User: A tryptophan on one of the target's helices stands out at this site, with several hydrophobic binder side chains gathered around it. The target is a Sel1 repeat protein from Dialister, possibly a single domain of it, and the design is a 94-residue minibinder.

Target: MGIRFYQGACRNDAKALAFFREADRLGHMKAGRWIGLLYANGKGVPRDFKKAASWYKKSADKGDITATWLLGELYEKGEGLSQSYEKTFSLYQRAAERTDIIGAPAMTRLGRLYEKGLGCPKDTAKAEELYQKAAEAGYEEAKADLARLHG

Starting design: SSYFFLGMTPDEMFSALELYAKFGDKHLDYLKKKLDGELAKIVEFAKKISKNGEDDEESRKEADEALKALKKEIKKTKDPEIKEALRVVMVLLQ

Modelled complex:
Amino acid sequence: MGIRFYQGACRNDAKALAFFREADRLGHMKAGRWIGLLYANGKGVPRDFKKAASWYKKSADKGDITATWLLGELYEKGEGLSQSYEKTFSLYQRAAERTDIIGAPAMTRLGRLYEKGLGCPKDTAKAEELYQKAAEAGYEEAKADLARLHG
Amino acid sequence: SSYFFLGMTPDEMFSALELYAKFGDKHLDYLKKKLDGELAKIVEFAKKISKNGEDDEESRKEADEALKALKKEIKKTKDPEIKEALRVVMVLLQ
Repeated sequence: MGIRFYQGACRNDAKALAFFREADRLGHMKAGRWIGLLYANGKGVPRDFKKAASWYKKSADKGDITATWLLGELYEKGEGLSQSYEKTFSLYQRAAERTDIIGAPAMTRLGRLYEKGLGCPKDTAKAEELYQKAAEAGYEEAKADLARLHG
Repeated sequence: SSYFFLGMTPDEMFSALELYAKFGDKHLDYLKKKLDGELAKIVEFAKKISKNGEDDEESRKEADEALKALKKEIKKTKDPEIKEALRVVMVLLQ
């Protein structure tokens, strides 16, 4: 009969934090990002954007591209941190140095900053270029941004 | 402002994270035996990348190709157990 892996039944988030904290202690590069996601969304723990930001930063400092732009989003919205378009721009720019599907969410978000001149001079040509690259990398969300810019 | 992983809803992403947290690599190793050889190689690569990251151009290209392959496979797979395992692998790669 073997081990049956769970699908659709009751989830228990209470142990997820402990598991990912151990993974982080063992040097798993992306563990901090997963811990940050638990805190940012109140999964198995009370929602806490300040803790989410701290854990995203730990993973971002190890080169986690997704953690880098997730931290940028917290600065953009002022969640757990003082709002800052300057820090938002820097983090999205850093994550968007990767131009494949993993970097595509950051390219799209950086494009939105250029489109509105947030943390940078407004530049719709750069915004369009970034949306195009993200869409070509396979990030469907960027197609809506591209269409809005053209409409 | 919800986080949204490629090819997954937020609920699907958190379900995958919880499943991985519950069973760890045991879930992936068990299901790897049910995957074809190409998908099984992607599982092993994802376990490595989740620990070490993509620190050279070849690894970054491999992760990009793996994510695209997983996105296609998730759409066509009918077995919920296999689909859930593929989502865990996608979360590890992103």

How are mutations compared?

Expert: Each step mutates the best design so far, the incumbent, and is ranked against it. All structures and effects on binding come from computed models of the complex, with nothing measured.

User: Binder V91, in helix 5, rests against that tryptophan, target W34. What does V91I do?

Expert: It ranks far worse, and the models no longer place the binder reliably. Isoleucine adds just one carbon, so its rigid, branched shape may fit poorly here.

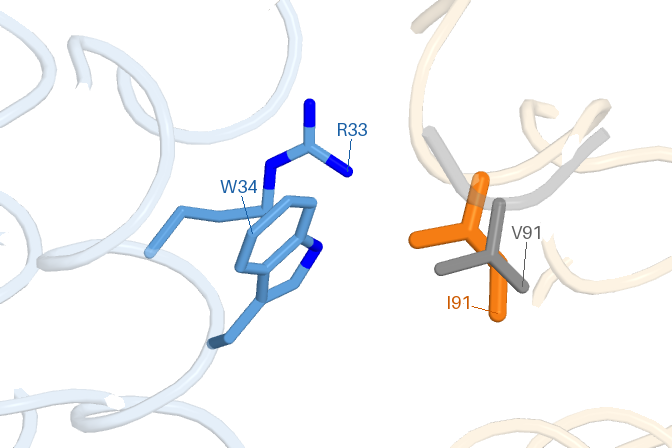
V91I near target R33 and W34, with the old side chain in gray, the new one in orange and target residues in blue. Throughout, dashed lines are the polar contacts of just the one model drawn; the discussion ignores those that don't recur across predictions.

User: Binder L92 also lies against target W34, and both it and L93 hydrogen-bond through their backbones to target K30. What about L92I with L93E?

Expert: The pair is predicted to weaken binding greatly, leaving no dependable binding geometry. Altered branching could disturb the packing, or the new charge could unsettle the end of the helix.

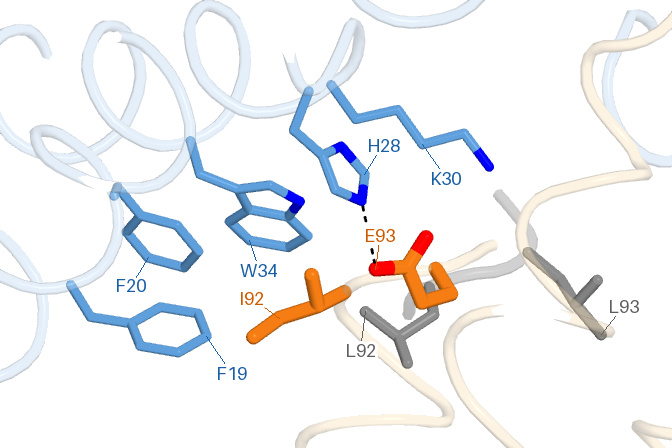
L92I and L93E, with target H28, K30 and W34 among the residues shown.

User: Binder S1 hydrogen-bonds to target K77, and H27 in helix 2 touches target F5. How do S1D and H27E fare?

Expert: They rank worse. D1 has no stable partner. E27 forms a salt bridge with target R4, and binder K22 and E81 gain contacts, but binder F23 and Y30 leave target F5. The new interactions apparently fail to make up for those lost.

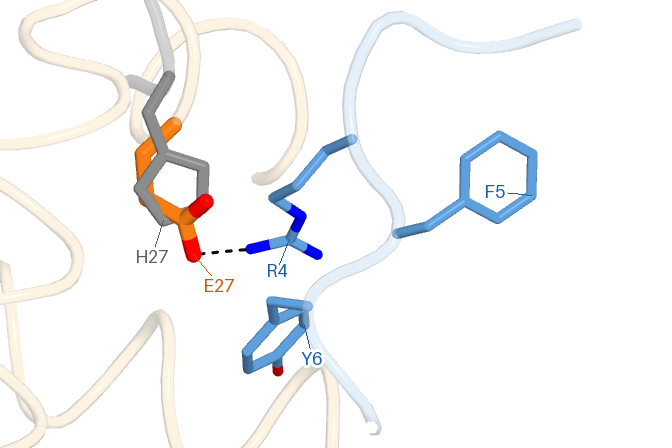
H27E beside target R4, F5 and Y6.

User: Binder E54, in a loop, forms salt bridges with target K30 and R98. What happens with E54A?

Expert: Predicted binding weakens sharply. Alanine makes no lasting target contact, and binder H27 slips off target F5. Since this is a lone mutation, it suggests that an acid between those positive side chains matters.

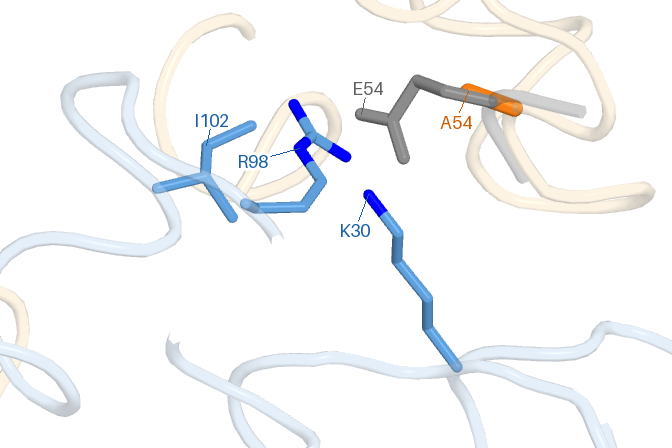
E54A with target K30, R98 and I102.

User: Binder Y20 in helix 1 lies on target F19 and F20, while R60 in helix 4 lies along target R98. And if they become Y20V and R60D?

Expert: That step ranks far worse, and the binder's position becomes uncertain. An aspartate near R98 looks sensible by charge, but valine cannot cover the phenylalanines as a ring does. Either mutation could be responsible.

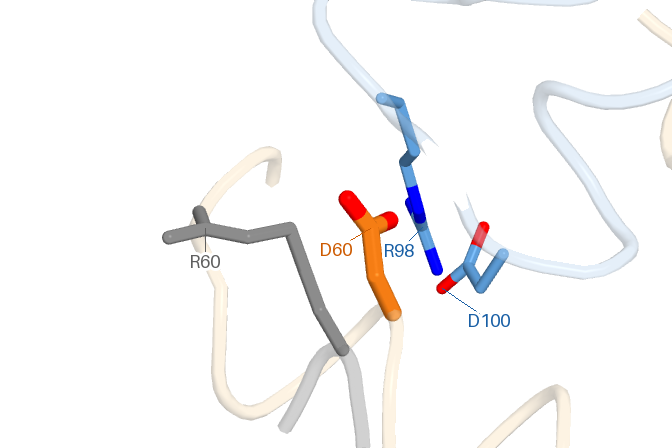
R60D near target R98 and D100.

User: Binder F23 touches target F5, and the backbone of the terminal Q94 hydrogen-bonds to target R33 and T66. What comes of F23Y with Q94T?

Expert: This ranks better and becomes the incumbent. Y23 stays on target F5, while T94 keeps the backbone bonds and adds a side-chain hydrogen bond to R33. That may secure the binder's tail, though the tyrosine could contribute too.

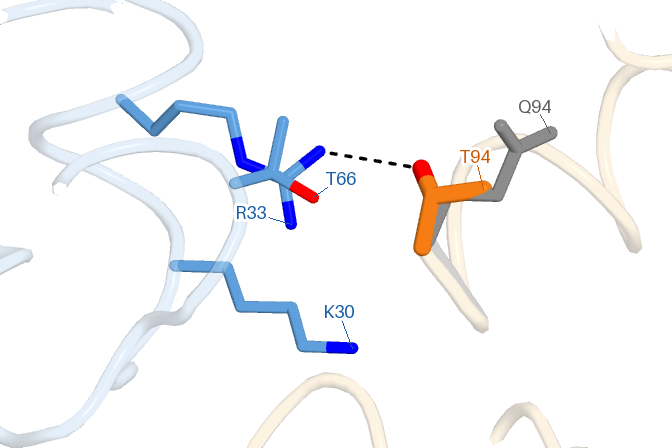
Q94T with target K30, R33 and T66.

User: Binder K71, in helix 4, hydrogen-bonds to the backbone of target G138. How does K71M compare?

Expert: It is predicted to strengthen binding, so it is carried forward. Methionine gives up the bond and only grazes target I101 and G138, while binder L6 gains contact with target Y139. An uncharged chain may suit the edge of this hydrophobic patch, although such light contact explains little.

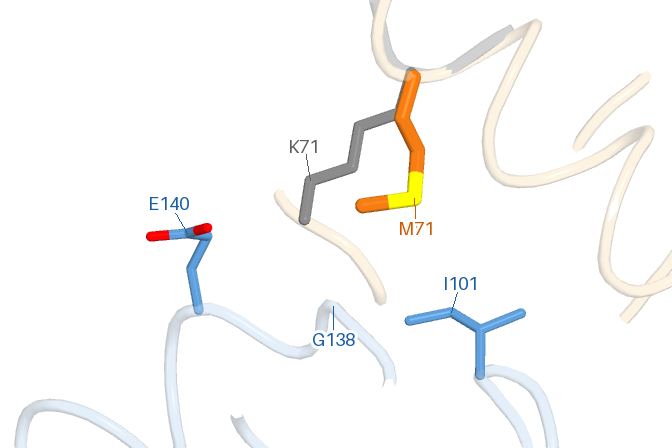
K71M near target I101, G138 and E140.

User: Suppose E54D, M71A and L93Y come together. Those binder positions supply the salt bridges to target K30 and R98, that light contact, and a backbone bond to K30.

Expert: The combination ranks far worse. D54 pairs only with R98, A71 loses touch with the target, and Y93 keeps the backbone bond. Binder F5, L6 and Y23 also lose packing. Aspartate may be too short, but the cause cannot be isolated.

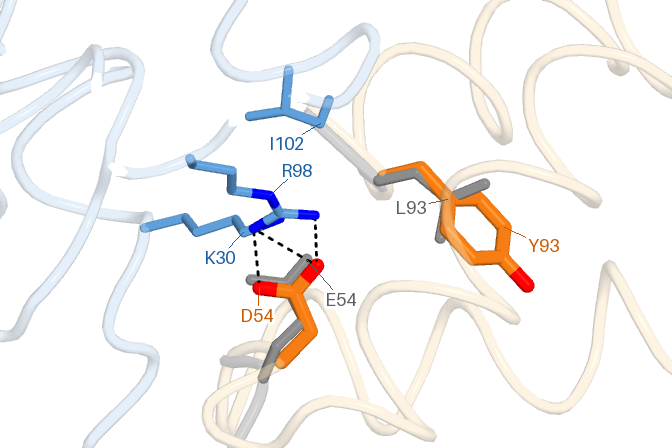
E54D and L93Y with target K30, R98 and I102.

User: In the incumbent, binder Y20 touches target F19, F20 and W34, whereas R87 in helix 5 has no regular target partner. What do Y20A and R87D give?

Expert: A large predicted weakening, with no trustworthy placement of the binder. Both steps that shrink Y20 fare badly, which points to its ring. Each also turns an arginine into aspartate, however, so the evidence is indirect.

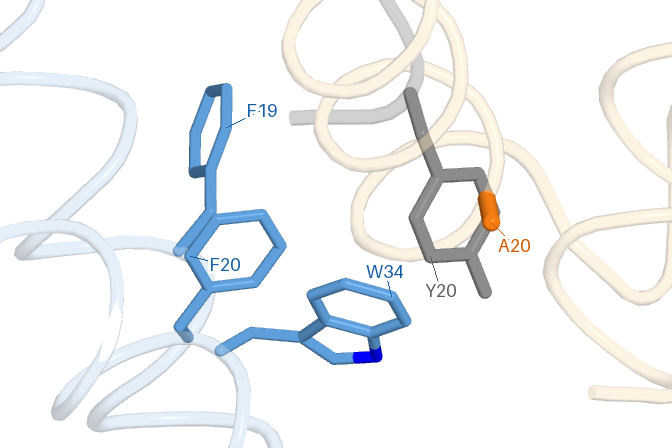
Y20A facing target F19, F20 and W34.

User: Binder P80, in helix 5, makes no consistent contact with the target. Does P80E matter?

Expert: The ranking is essentially unchanged, and the incumbent stays. E80 finds no partner either, probably because it sits away from the interface. Binder E18 loses its packing on target R11 without evident cost.

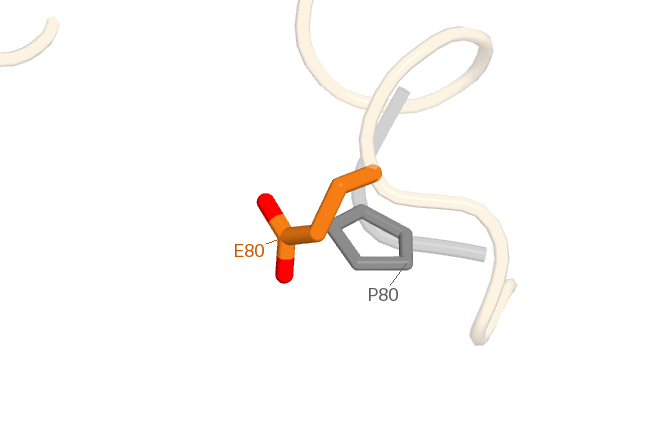
P80E, with no target residue close enough to be drawn.

User: The binder's own F5, in its opening loop, rests on target T66 and W69. What about F5W?

Expert: It ranks about level and is not kept. Tryptophan retains those partners and also reaches target L37. The spot seems to accept either ring without rewarding the extra surface.

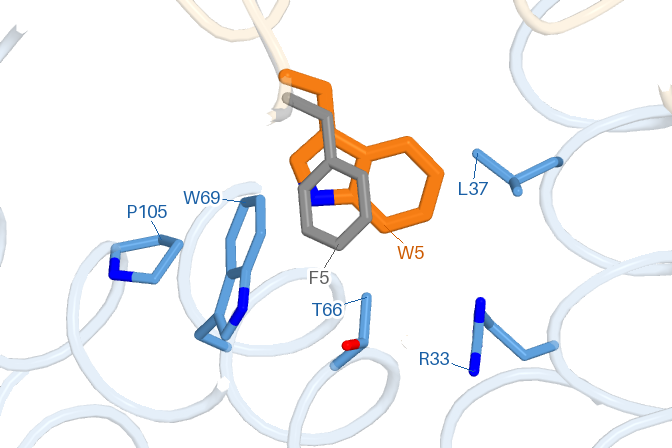
Binder F5W among target R33, L37, T66, W69 and P105.

User: Binder S2 has no settled target contact, and L93 has its backbone bond to target K30. How do S2R and L93W rank?

Expert: Far worse. R2 finds no partner and W93 keeps the bond, but other contacts shift. Binder Y23, H27 and Y30 pick up target A9 or Y6, while Y30 leaves target F5, R60 loses a backbone bond to target R98, and D64 comes off target I101. A bulky ring at 93 might displace the binder, though S2R could also be involved.

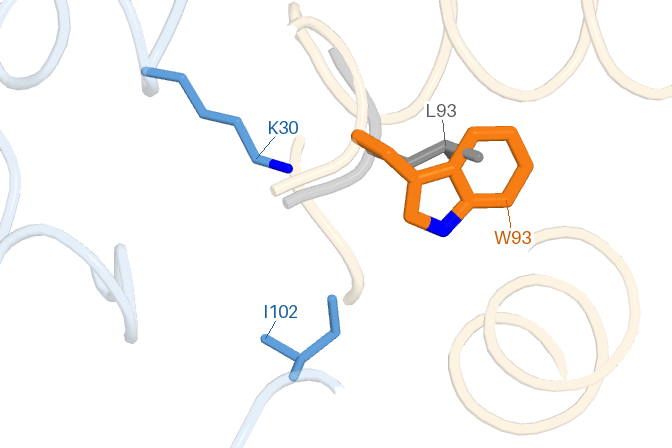
L93W beside target K30 and I102.

User: Back at binder V91, against target W34, what does V91L do?

Expert: Predicted binding hardly changes, so valine remains. Leucine only brushes target R33 and W34. It has the same mass as isoleucine, so the earlier result probably reflects shape: leucine branches farther from the backbone and may be freer to turn aside.

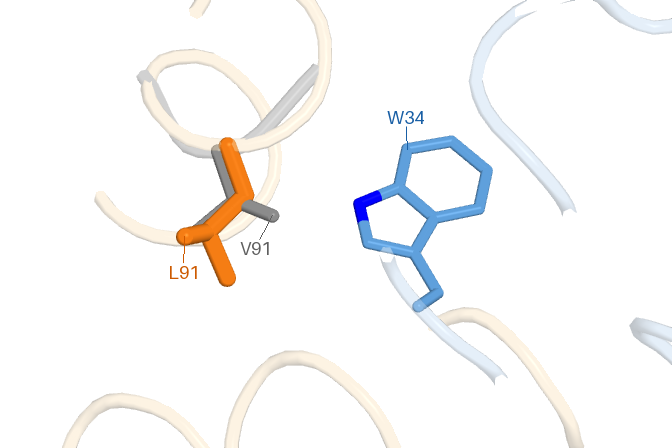
V91L next to target W34.

User: In helix 1, binder L17 sits against target F20 and W34, and L19 touches target F5. What follows from L17N with L19F?

Expert: They rank far worse, and the models do not settle on a reliable complex. A polar amide between aromatic rings is a plausible cause, though the larger F19 on the binder may also crowd its surroundings.

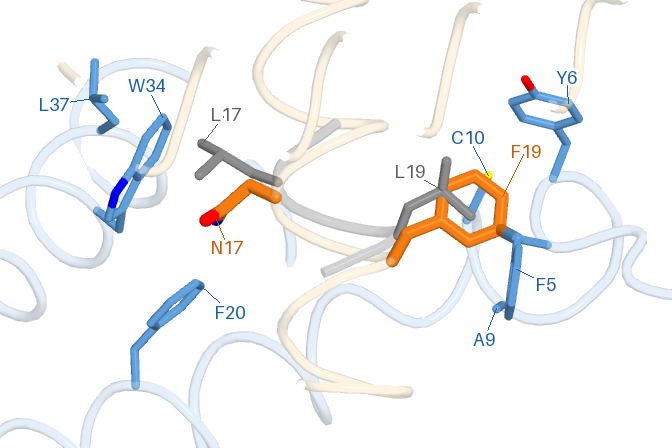
L17N and L19F, with target F5, Y6, F20 and W34 among the residues shown.

User: Binder S15 has no steady partner, and Y30 in helix 2 leans on target F5. What about S15D with Y30E?

Expert: The step ranks about the same and is set aside. Neither acid engages the target. Binder H27 also leaves target F5, and E18 loses its packing on target R11, so these peripheral contacts appear dispensable.

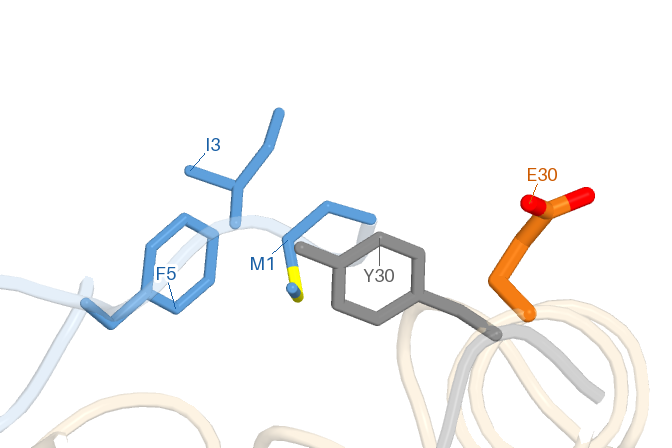
Y30E near target M1, I3 and F5.

User: Binder L6 touches target I101 and Y139, P10 in helix 1 has no stable contact, and H27 touches target F5. How do L6Y, P10E and H27F fare?

Expert: Together they are predicted to strengthen binding, making a new incumbent. Binder Y6 keeps leucine's partners, reaches target P105 and hydrogen-bonds to the backbone of target I101 and I102. E10 skims target N41, and F27 moves onto the target's Y6. Binder Y23, K68 and E81 gain contacts, while L67 loses target I102. Tyrosine's mix of packing and hydrogen bonding is an appealing explanation, but no variant tests it alone.

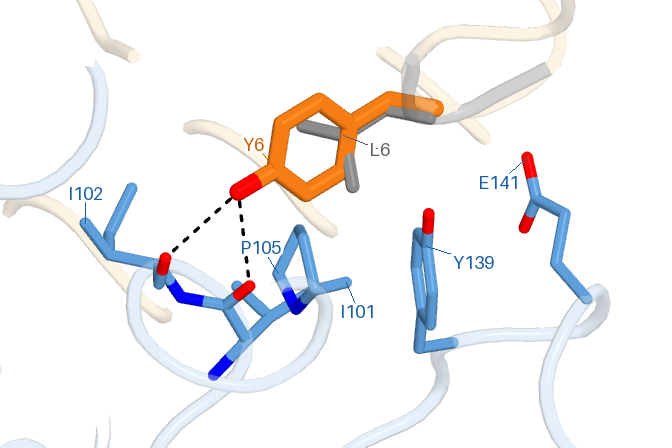
Binder L6Y with target I101, I102, P105, Y139 and E141.

User: Which design comes out best overall?

Expert: That last incumbent, carrying L6Y, P10E, F23Y, H27F, K71M and Q94T. It ranks far better than the start, and its interface is predicted with confidence.

Final design: SSYFFYGMTEDEMFSALELYAKYGDKFLDYLKKKLDGELAKIVEFAKKISKNGEDDEESRKEADEALKALMKEIKKTKDPEIKEALRVVMVLLT

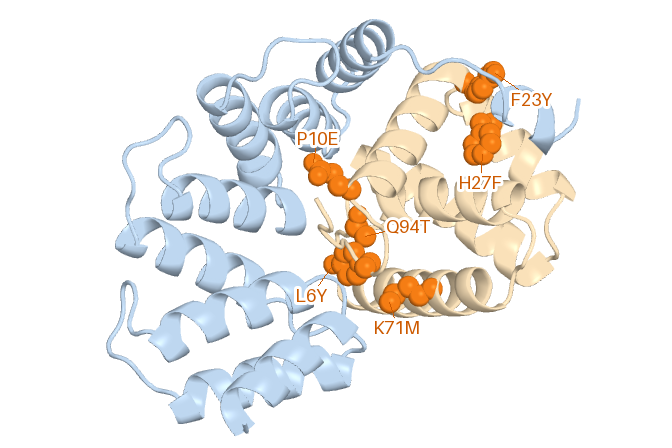
The whole final complex, with the target in pale blue, the binder in pale orange and side chains that differ from the start as orange spheres.

User: So what does this target want from a binder?

Expert: The predictions favor hydrophobic cover for target F19, F20 and W34, supplied by binder L17, Y20, A21, V91 and L92, with M13 and F14 on nearby target L37. They favor glutamate at binder 54, by target K30 and R98, and a tail whose backbone bonds to target K30, R33 and T66. Around target I101, they favor methionine at binder 71. Tyrosine at 6, threonine at 94 and aromatic rings at 23 and 27 belong to better-ranked combinations, so their individual worth is less certain. Binder 5 accepts phenylalanine or tryptophan, and positions 15, 30 and 80 tolerate acids.

The clearest things to avoid are isoleucine at binder 91 and alanine at 54. With less certainty, since they come with other mutations, the predictions also disfavor shrinking binder Y20, making L17 polar, shortening E54, or replacing the leucines at 92 and 93.